User: What surface does this minibinder cover on its target, a bacterial gluconate 2-dehydrogenase subunit 3 family protein?

Target: MQRVFCAVVTTVVPEAAQLDAAGWTDLERIVERALADRPTSLRRGLKLFLRLIDLIAVARYARRFSALDAARRARLLAYIERAPLLLMRRGLWGLRTLAFMGYYGRPTAAREIGYRADPRGWDVRR

Starting binder: SEELKREFEEVLREFREALRKKRAGEASPEELEYLVRLYKKVMAIARKLPDQVLDQFFGFGPSHHQ

Structure prediction before any mutation:
């Protein structure tokens, strides 16, 4: 998962800005596990949607999405949320959901909440 | 689908407020238990939402049968 995805996660879940490299690795692992049982086309579609976000950022601001400040990132995602194209709104909603699950699915986040998850994470079975 | 999205947003709002209270040291023991229940509910809904939305958006082409 690329710089654009990390920037989207941080826009949707501002707390993610405080993650270190290990925290991002855990988040990415959780997102990948959530996608593991899905068709490969889903991963391609997510990558394509992230590239579309970058294209919009370049078109509107002459900069990649990850190079935008927080206010411009939020405005761009809000623009997509209000877009007349249903598929763009659905893509953004799916991306938001993955961001929440990746961040709050981490063992560290679960422990802060007070939830006793499996040592390998809340979404892992023994 | 739209109802599940609205339910998720409502539960998430309650979750964020409960977490704010915990972080501020203002949560009672009962409110801490409620935070855990909200967390479980948020995560359960979040696992379902990507399936419904992503199938319609990212997988919609291959699943059309007559």
């Amino acid at each position: 998962m690329q710089r654009v995805f990390c920037a989207v996660v941080t826009t949707v879940v501002p707390e993610a800005a405080q993650l270190d490299a290990a925290g991002w690795t855990d988040l990415e692992r959780i997102v990948e596990r959530a996608l593991a049982d899905r068709p490969t086309s889903l991963r391609r579609g997510l990558k394509l949607f992230l590239r579309l976000i970058d294209l919009i950022a370049v078109a509107r601001y002459a900069r990649r999405f990850s190079a935008l400040d927080a206010a411009r990132r939020a405005r761009l995602l809000a623009y997509i949320e209000r877009a007349p194209l249903l598929l763009m709104r659905r893509g953004l909603w799916g991306l938001r959901t993955l961001a929440f699950m990746g961040y709050y699915g981490r063992p560290t986040a679960a422990r802060e909440i007070g939830y006793r998850a499996d040592p390998r994470g809340w979404d892992v079975r023994r | 689908s739209e109802e599940l999205k609205r339910e998720f947003e409502e539960v998430l709002r309650e979750f964020r407020e409960a977490l704010r209270k915990k972080r501020a040291g203002e949560a009672s023991p009962e409110e801490l238990e409620y935070l855990v229940r909200l967390y479980k509910k948020v995560m359960a809904i979040a696992r379902k939402l990507p399936d419904q939305v992503l199938d319609q958006f990212f997988g919609f082409g291959p699943s059309h049968h007559q």

Expert: Its two helices cover a mostly helical, hydrophobic surface, running from target Leu42 past Trp93, Phe100 and Tyr104 to Ile113, with charged residues around the rim. Every structure and effect here is predicted, and none is measured.

User: Does the K40E+P50N+D51R design hold onto the target as well as the starting binder?

Expert: Yes, and far better in the prediction, so it becomes the parent for further edits. Binder Pro50 only rests against target Thr97, whereas Asn50 hydrogen-bonds to Thr97 and the Gly94 backbone and touches Leu98 and Met101. Binder position 51 trades a salt bridge with target Arg38 for one with Asp37, while position 40 stays against target Tyr115. The new hydrogen bonds plausibly help, though no edit is isolated.

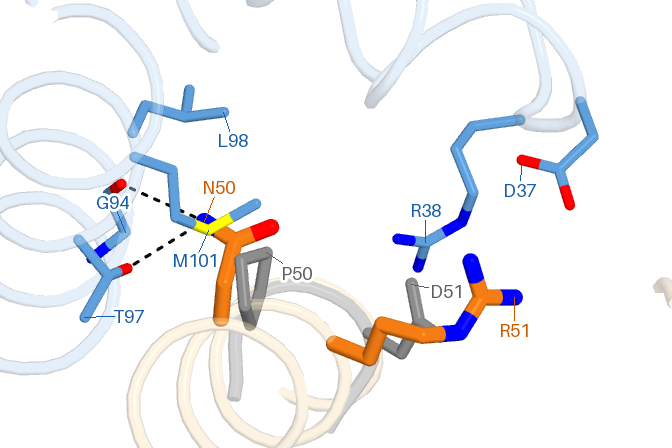
P50N and D51R near target Asp37, Arg38, Gly94 and Thr97, with old side chains gray, new ones orange and target residues blue. Here and below, any dashes link polar atoms that lie close in one sampled model; some don't hold up in repeat predictions, and the text doesn't count them.

User: Is binding gained or reduced with F8M+L49Q?

Expert: Predicted binding is sharply reduced. Binder Phe8 touches target Trp93 and Phe100, but Met8 keeps only Phe100. Binder Gln49 meets target Trp93 and Thr97 as leucine does, with a polar amide that may suit this greasy patch less.

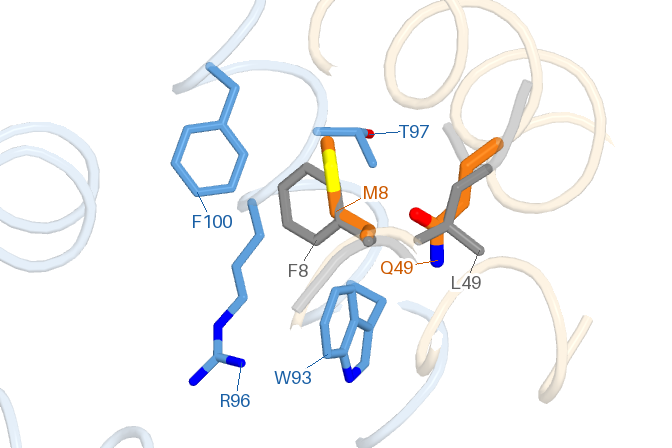
F8M and L49Q near target Trp93, Thr97 and Phe100.

User: Should I prioritize F15I+M43I when choosing binders to make?

Expert: No, deprioritize it; computed binding falls steeply. Binder Phe15 spans target Phe100, Tyr104 and Ile113, while Ile15 reaches only Tyr104. Binder Ile43 gives up methionine's contacts with target Phe100 and Trp122 and picks up Gly105. Shorter, branched side chains seem to fill this region poorly.

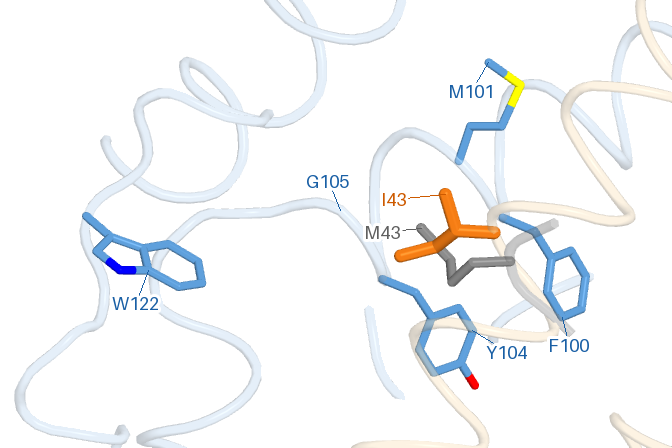
M43I near target Phe100, Tyr104, Gly105 and Trp122.

User: Could E9L+R16Y+Q56E give the binder a tighter hold?

Expert: No, the modelled hold stays similar, and the parent stands. Binder Tyr16 exchanges arginine's hydrogen bond to the target Val12 backbone for contacts with Glu15, Phe100 and Tyr104, and binder Glu56 pairs with target Arg90. However, salt bridges to target Arg96 and Glu15 disappear, so gains and losses may cancel.

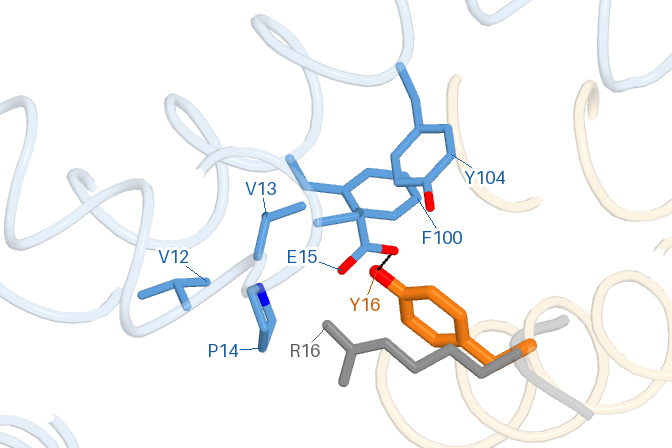
R16Y near target Val12, Glu15, Phe100 and Tyr104.

User: Does M43I+A44S+V53D bind less or more avidly than the parent?

Expert: Much less avidly, by prediction. Binder Ile43 again loses target Phe100, and binder Ser44 drops alanine's faint contact with target Trp122. Binder Asp53 puts a charge where valine lies against target Trp93, probably at a cost in shedding water.

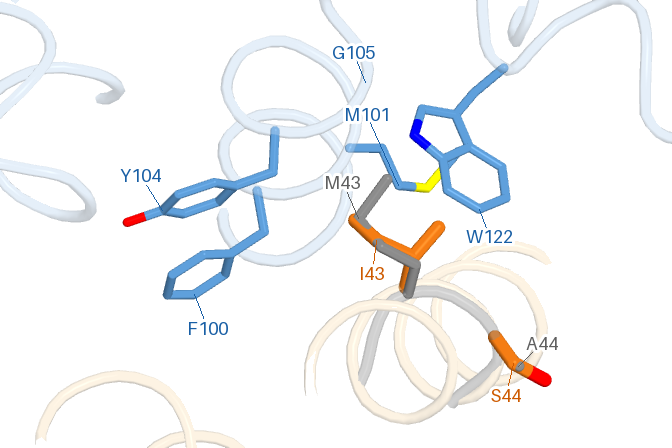
M43I and A44S near target Phe100, Tyr104 and Trp122.

User: Does R16Y+F58M still hold on as well as the parent?

Expert: Yes, it is predicted to hold better, and both edits pass into the new parent. Binder Tyr16 again swaps the bond to target Val12 for packing against Phe100 and Tyr104, a plausible aromatic match. Binder Met58 keeps target Ser41 and Leu42 but leaves Gly45, while binder Phe57 shifts from target Phe49 to Leu42 and Leu46. Either edit could be responsible.

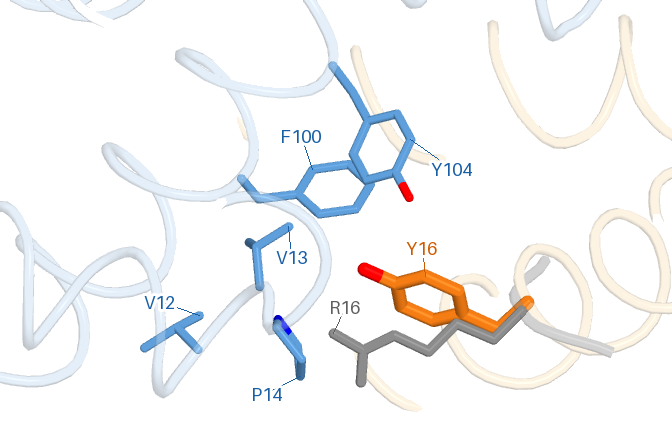
R16Y near target Val12, Phe100 and Tyr104.

User: Is binding gained or reduced with K22E+F57Y?

Expert: Greatly reduced, in the model. Binder Lys22 donates hydrogen bonds to the backbone of target Glu112 and Ile113, which glutamate cannot do. Binder Tyr57 keeps phenylalanine's contacts and adds a hydrogen bond to the target Gly45 backbone. That makes K22E the more visible loss, although burying a hydroxyl could also cost something.

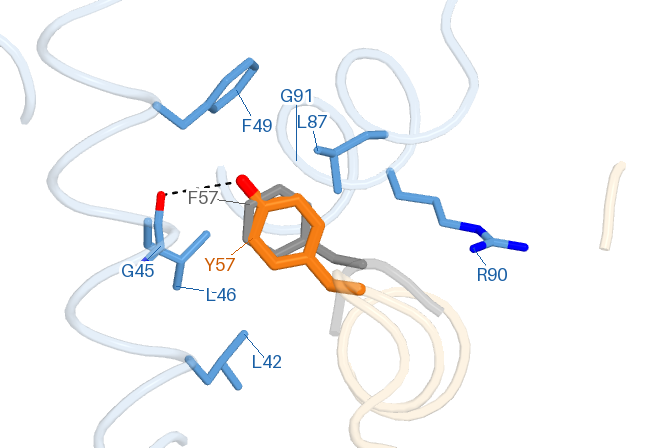
F57Y near target Gly45, Leu46, Leu87 and Arg90.

User: Should I prioritize Y16L+A46H+D55Q?

Expert: No, expected binding falls a long way. This design has no reliable placement on the target, so its contacts are unknown. The edits remove binder Tyr16's ring from target Phe100 and Tyr104, and the charge that pairs binder Asp55 with target Arg38. Histidine might also crowd target Met101, where binder Ala46 fits.

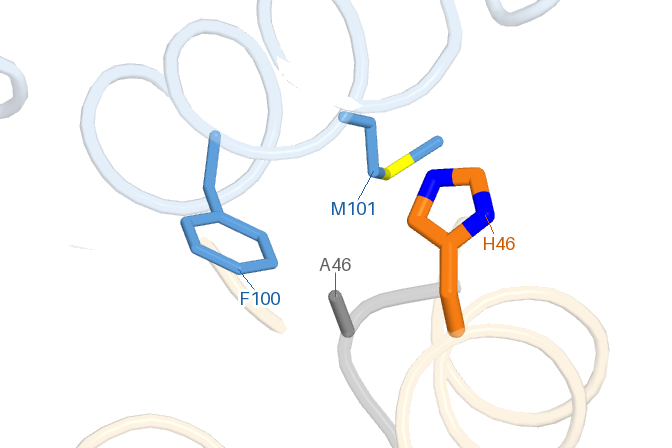
A46H, laid onto the parent's pose, near target Phe100 and Met101.

User: Could R51K+V53L+M58I tighten the hold?

Expert: No, the predicted hold is looser. Binder Lys51 lacks arginine's salt bridge to target Asp37. Binder Leu53 stays on target Trp93, and binder Ile58 adds target Gly45 to methionine's contacts. With the packing preserved, the contacts do not clearly identify a cause.

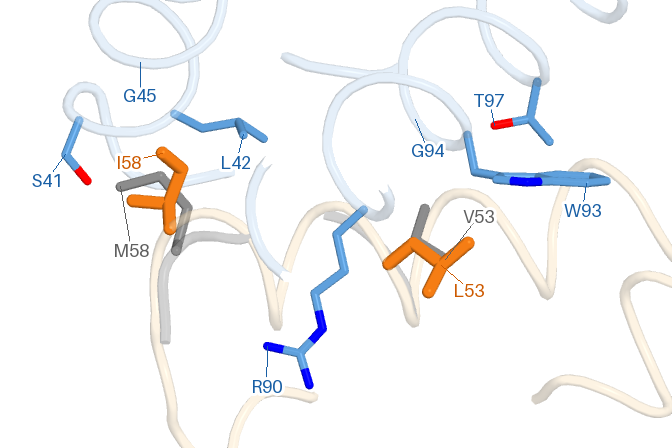
V53L and M58I near target Ser41, Leu42, Gly45 and Trp93.

User: Is F8H+F15E+R23Y less or more avid than the parent?

Expert: Far less avid, as computed, and no dependable bound arrangement emerges. In the parent, binder Phe8 and Phe15 together cover target Trp93, Phe100, Tyr104 and Ile113, and binder Arg23 pairs with target Glu112. Making that core polar while removing the ion pair probably undermines the interface.

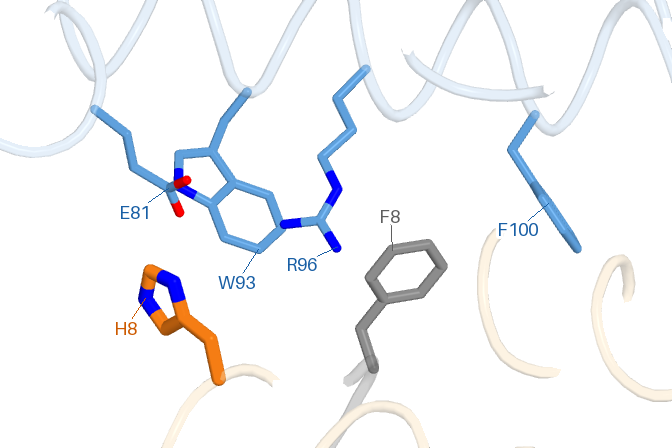
F8H, laid onto the parent's pose, near target Trp93 and Phe100.

User: Does R51K+D55N hold on as well as the parent?

Expert: Yes, about as well in the prediction, and the parent is kept. Binder Lys51 again loses target Asp37, and binder Asn55 replaces a salt bridge to target Arg38 with a hydrogen bond. These ion pairs look dispensable, which points to V53L or M58I in the earlier decline.

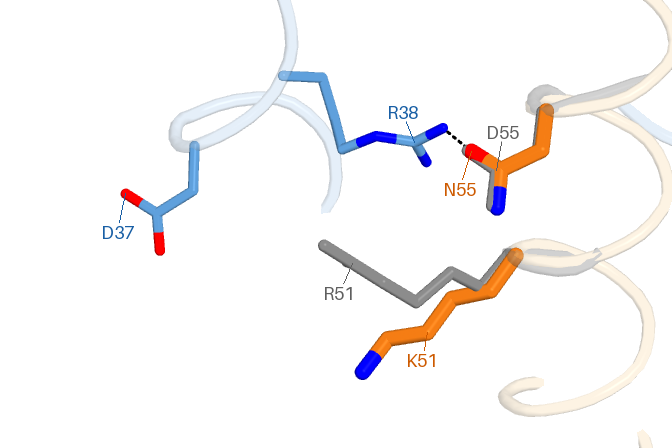
R51K and D55N near target Asp37 and Arg38.

User: Is binding gained or reduced with F8M+R23Q+N50D?

Expert: Modelled binding is heavily reduced. Binder Asp50 gains a salt bridge to target Arg38 but loses the Gly94 backbone bond, presumably because it lacks asparagine's amide donor. Binder Gln23 lets go of target Glu112. Binder Met8 keeps target Trp93 and Phe100 here, yet may still contribute to the loss.

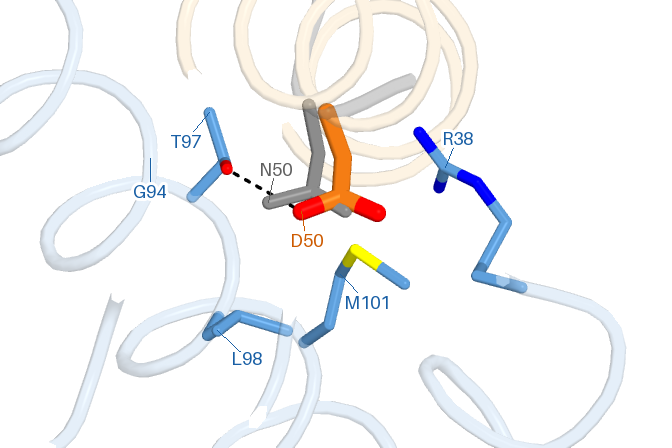
N50D near target Arg38, Gly94 and Thr97.

User: Does N50K+Q56W deserve priority?

Expert: No, predicted binding drops sharply. Binder Lys50 touches only target Met101, without asparagine's hydrogen bonds to Gly94 and Thr97. Binder Trp56 still lies against target Arg90 but loses the backbone hydrogen bond there. Losing these polar anchors is a likely explanation.

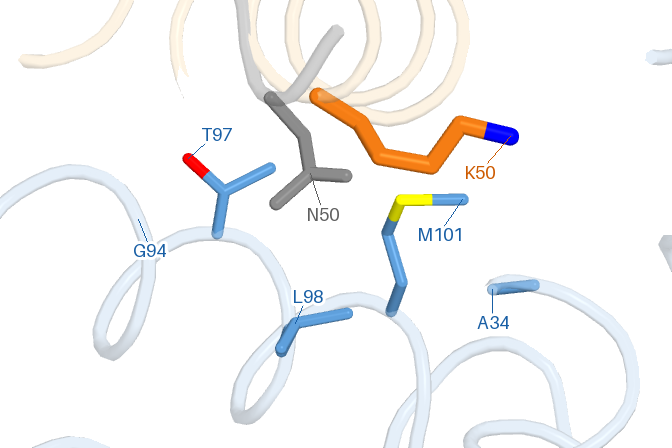
N50K near target Gly94, Thr97 and Met101.

User: Could E9D+E40I give a tighter hold?

Expert: No, the computed hold is similar, so neither edit is kept. Binder Asp9 retains the salt bridge to target Arg96, while leaving both Trp93 and the like-charged Glu81. Binder Ile40 touches target Tyr115 as glutamate does, suggesting that this contact needs no charge.

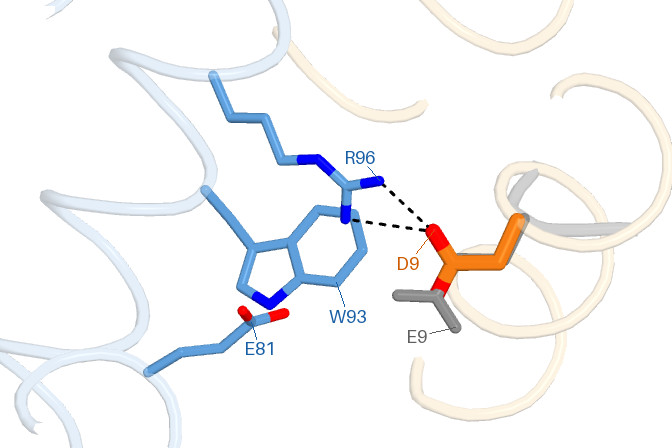
E9D near target Glu81, Trp93 and Arg96.

User: Does R47A+R51Y bind less or more avidly?

Expert: About equally avidly, by prediction, leaving the parent in place. Binder Ala47 keeps arginine's contact with target Met101 but not Trp122. Binder Tyr51 rests on target Arg38, losing the Asp37 salt bridge along with the repulsion from Arg38, which may compensate.

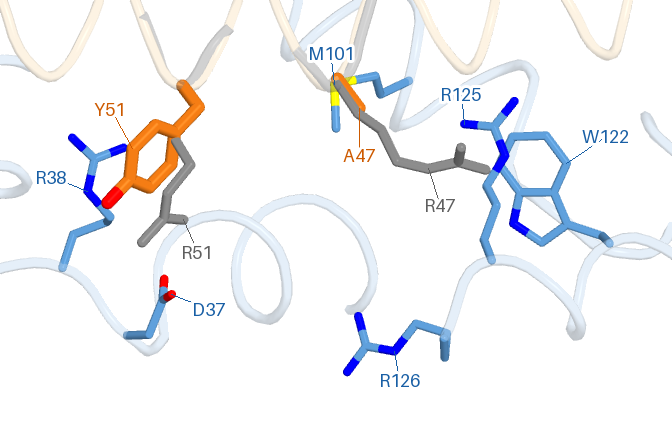
R47A and R51Y near target Asp37, Arg38, Met101 and Trp122.

User: Does R47H+L54R still hold on as well as the parent?

Expert: No, it is expected to hold far less well. Binder His47 preserves contact with target Met101 and Trp122. Binder Leu54 sits against target Leu42 and Gly94, whereas Arg54 only grazes Arg38, and binder Asn50 loses its hydrogen bonds. A long, charged side chain in this nonpolar spot probably disturbs its neighbours too.

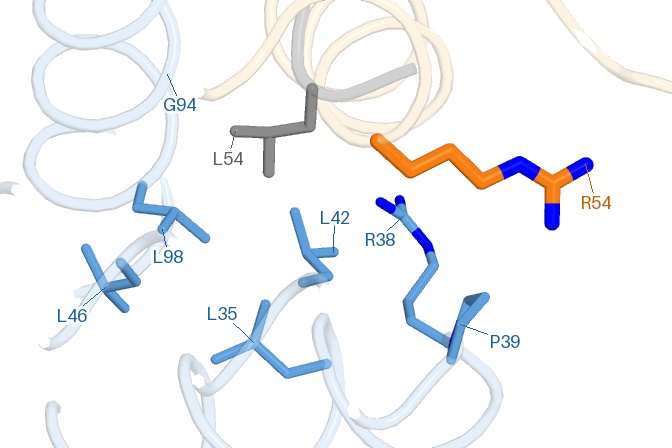
L54R near target Arg38, Leu42 and Gly94.

User: Is binding gained or reduced with E40K+R47A+K48R?

Expert: Neither; predicted binding is about unchanged, and the parent stays. Binder Lys40 still meets target Tyr115, binder Ala47 leaves target Trp122 and just brushes Met101, and binder position 48 makes no lasting contact either way. Since restoring Lys40 is tolerated, K40E probably contributes little to the first design's gain.

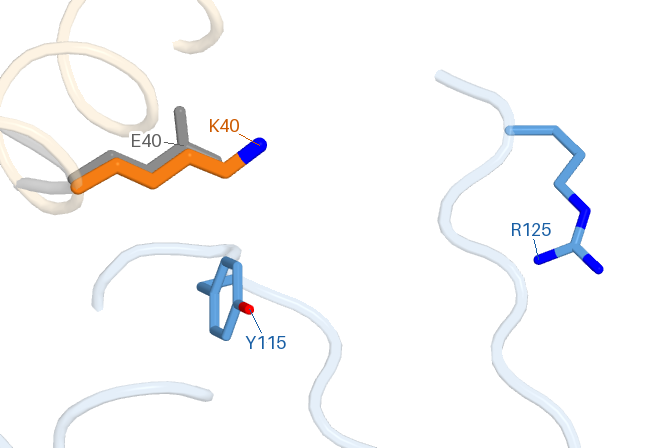
E40K near target Tyr115 and Arg125.

User: Should I prioritize E9Q+R47A?

Expert: There is no particular reason to; modelled binding is much the same. Binder Gln9 stays on target Trp93, shedding both the attraction to Arg96 and the repulsion from Glu81. Binder Ala47 again gives up target Trp122 without evident cost.

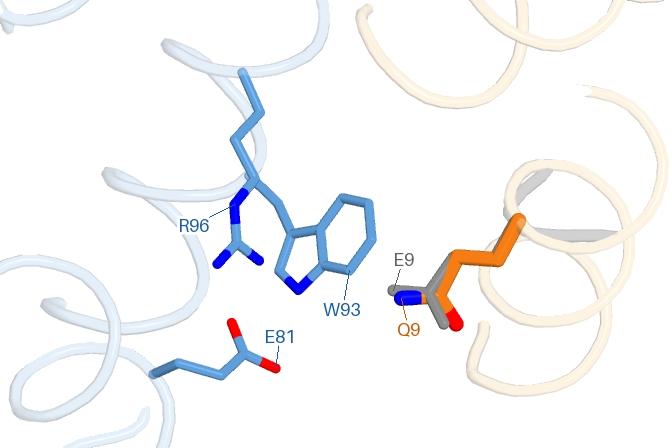
E9Q near target Glu81, Trp93 and Arg96.

User: Which design is best overall?

Expert: The parent carrying R16Y+K40E+P50N+D51R+F58M, which has a confidently modelled interface and is predicted to bind far better than the start.

Its sequence: SEELKREFEEVLREFYEALRKKRAGEASPEELEYLVRLYEKVMAIARKLNRQVLDQFMGFGPSHHQ

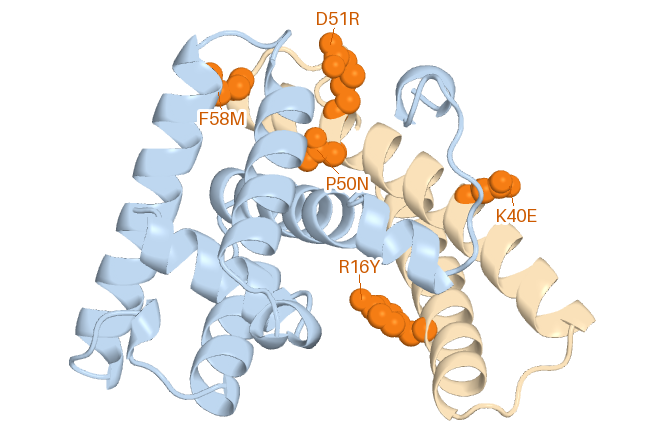
The final complex, with the target pale blue, the binder pale orange and side chains that differ from the start as orange spheres.

User: What does this target want from a binder?

Expert: The predictions favor a hydrophobic core with well-placed hydrogen bonds, although grouped edits make each position's role an inference. Binder aromatics at 8, 15 and 16 and a flexible Met43 cover target Trp93, Phe100 and Tyr104. Nonpolar binder residues at 49 and 53 meet target Trp93, while binder Leu54, Phe57 and Met58 gather around target Leu42.

They also favor donors to the target backbone: binder Asn50 for target Gly94, and binder Lys22 for target Glu112 and Ile113. Binder Tyr39 bonds to the target Tyr104 backbone and packs widely, but no edit tests it.

Binder positions 9, 40, 47, 48, 51 and 55 each tolerate some change, so several rim salt bridges appear optional. The predictions argue against charges at binder 15, 53 or 54, isoleucine at 43, methionine at 8, possibly bulk at 46, and replacing Asn50 or Lys22 with residues that lose their hydrogen bonds.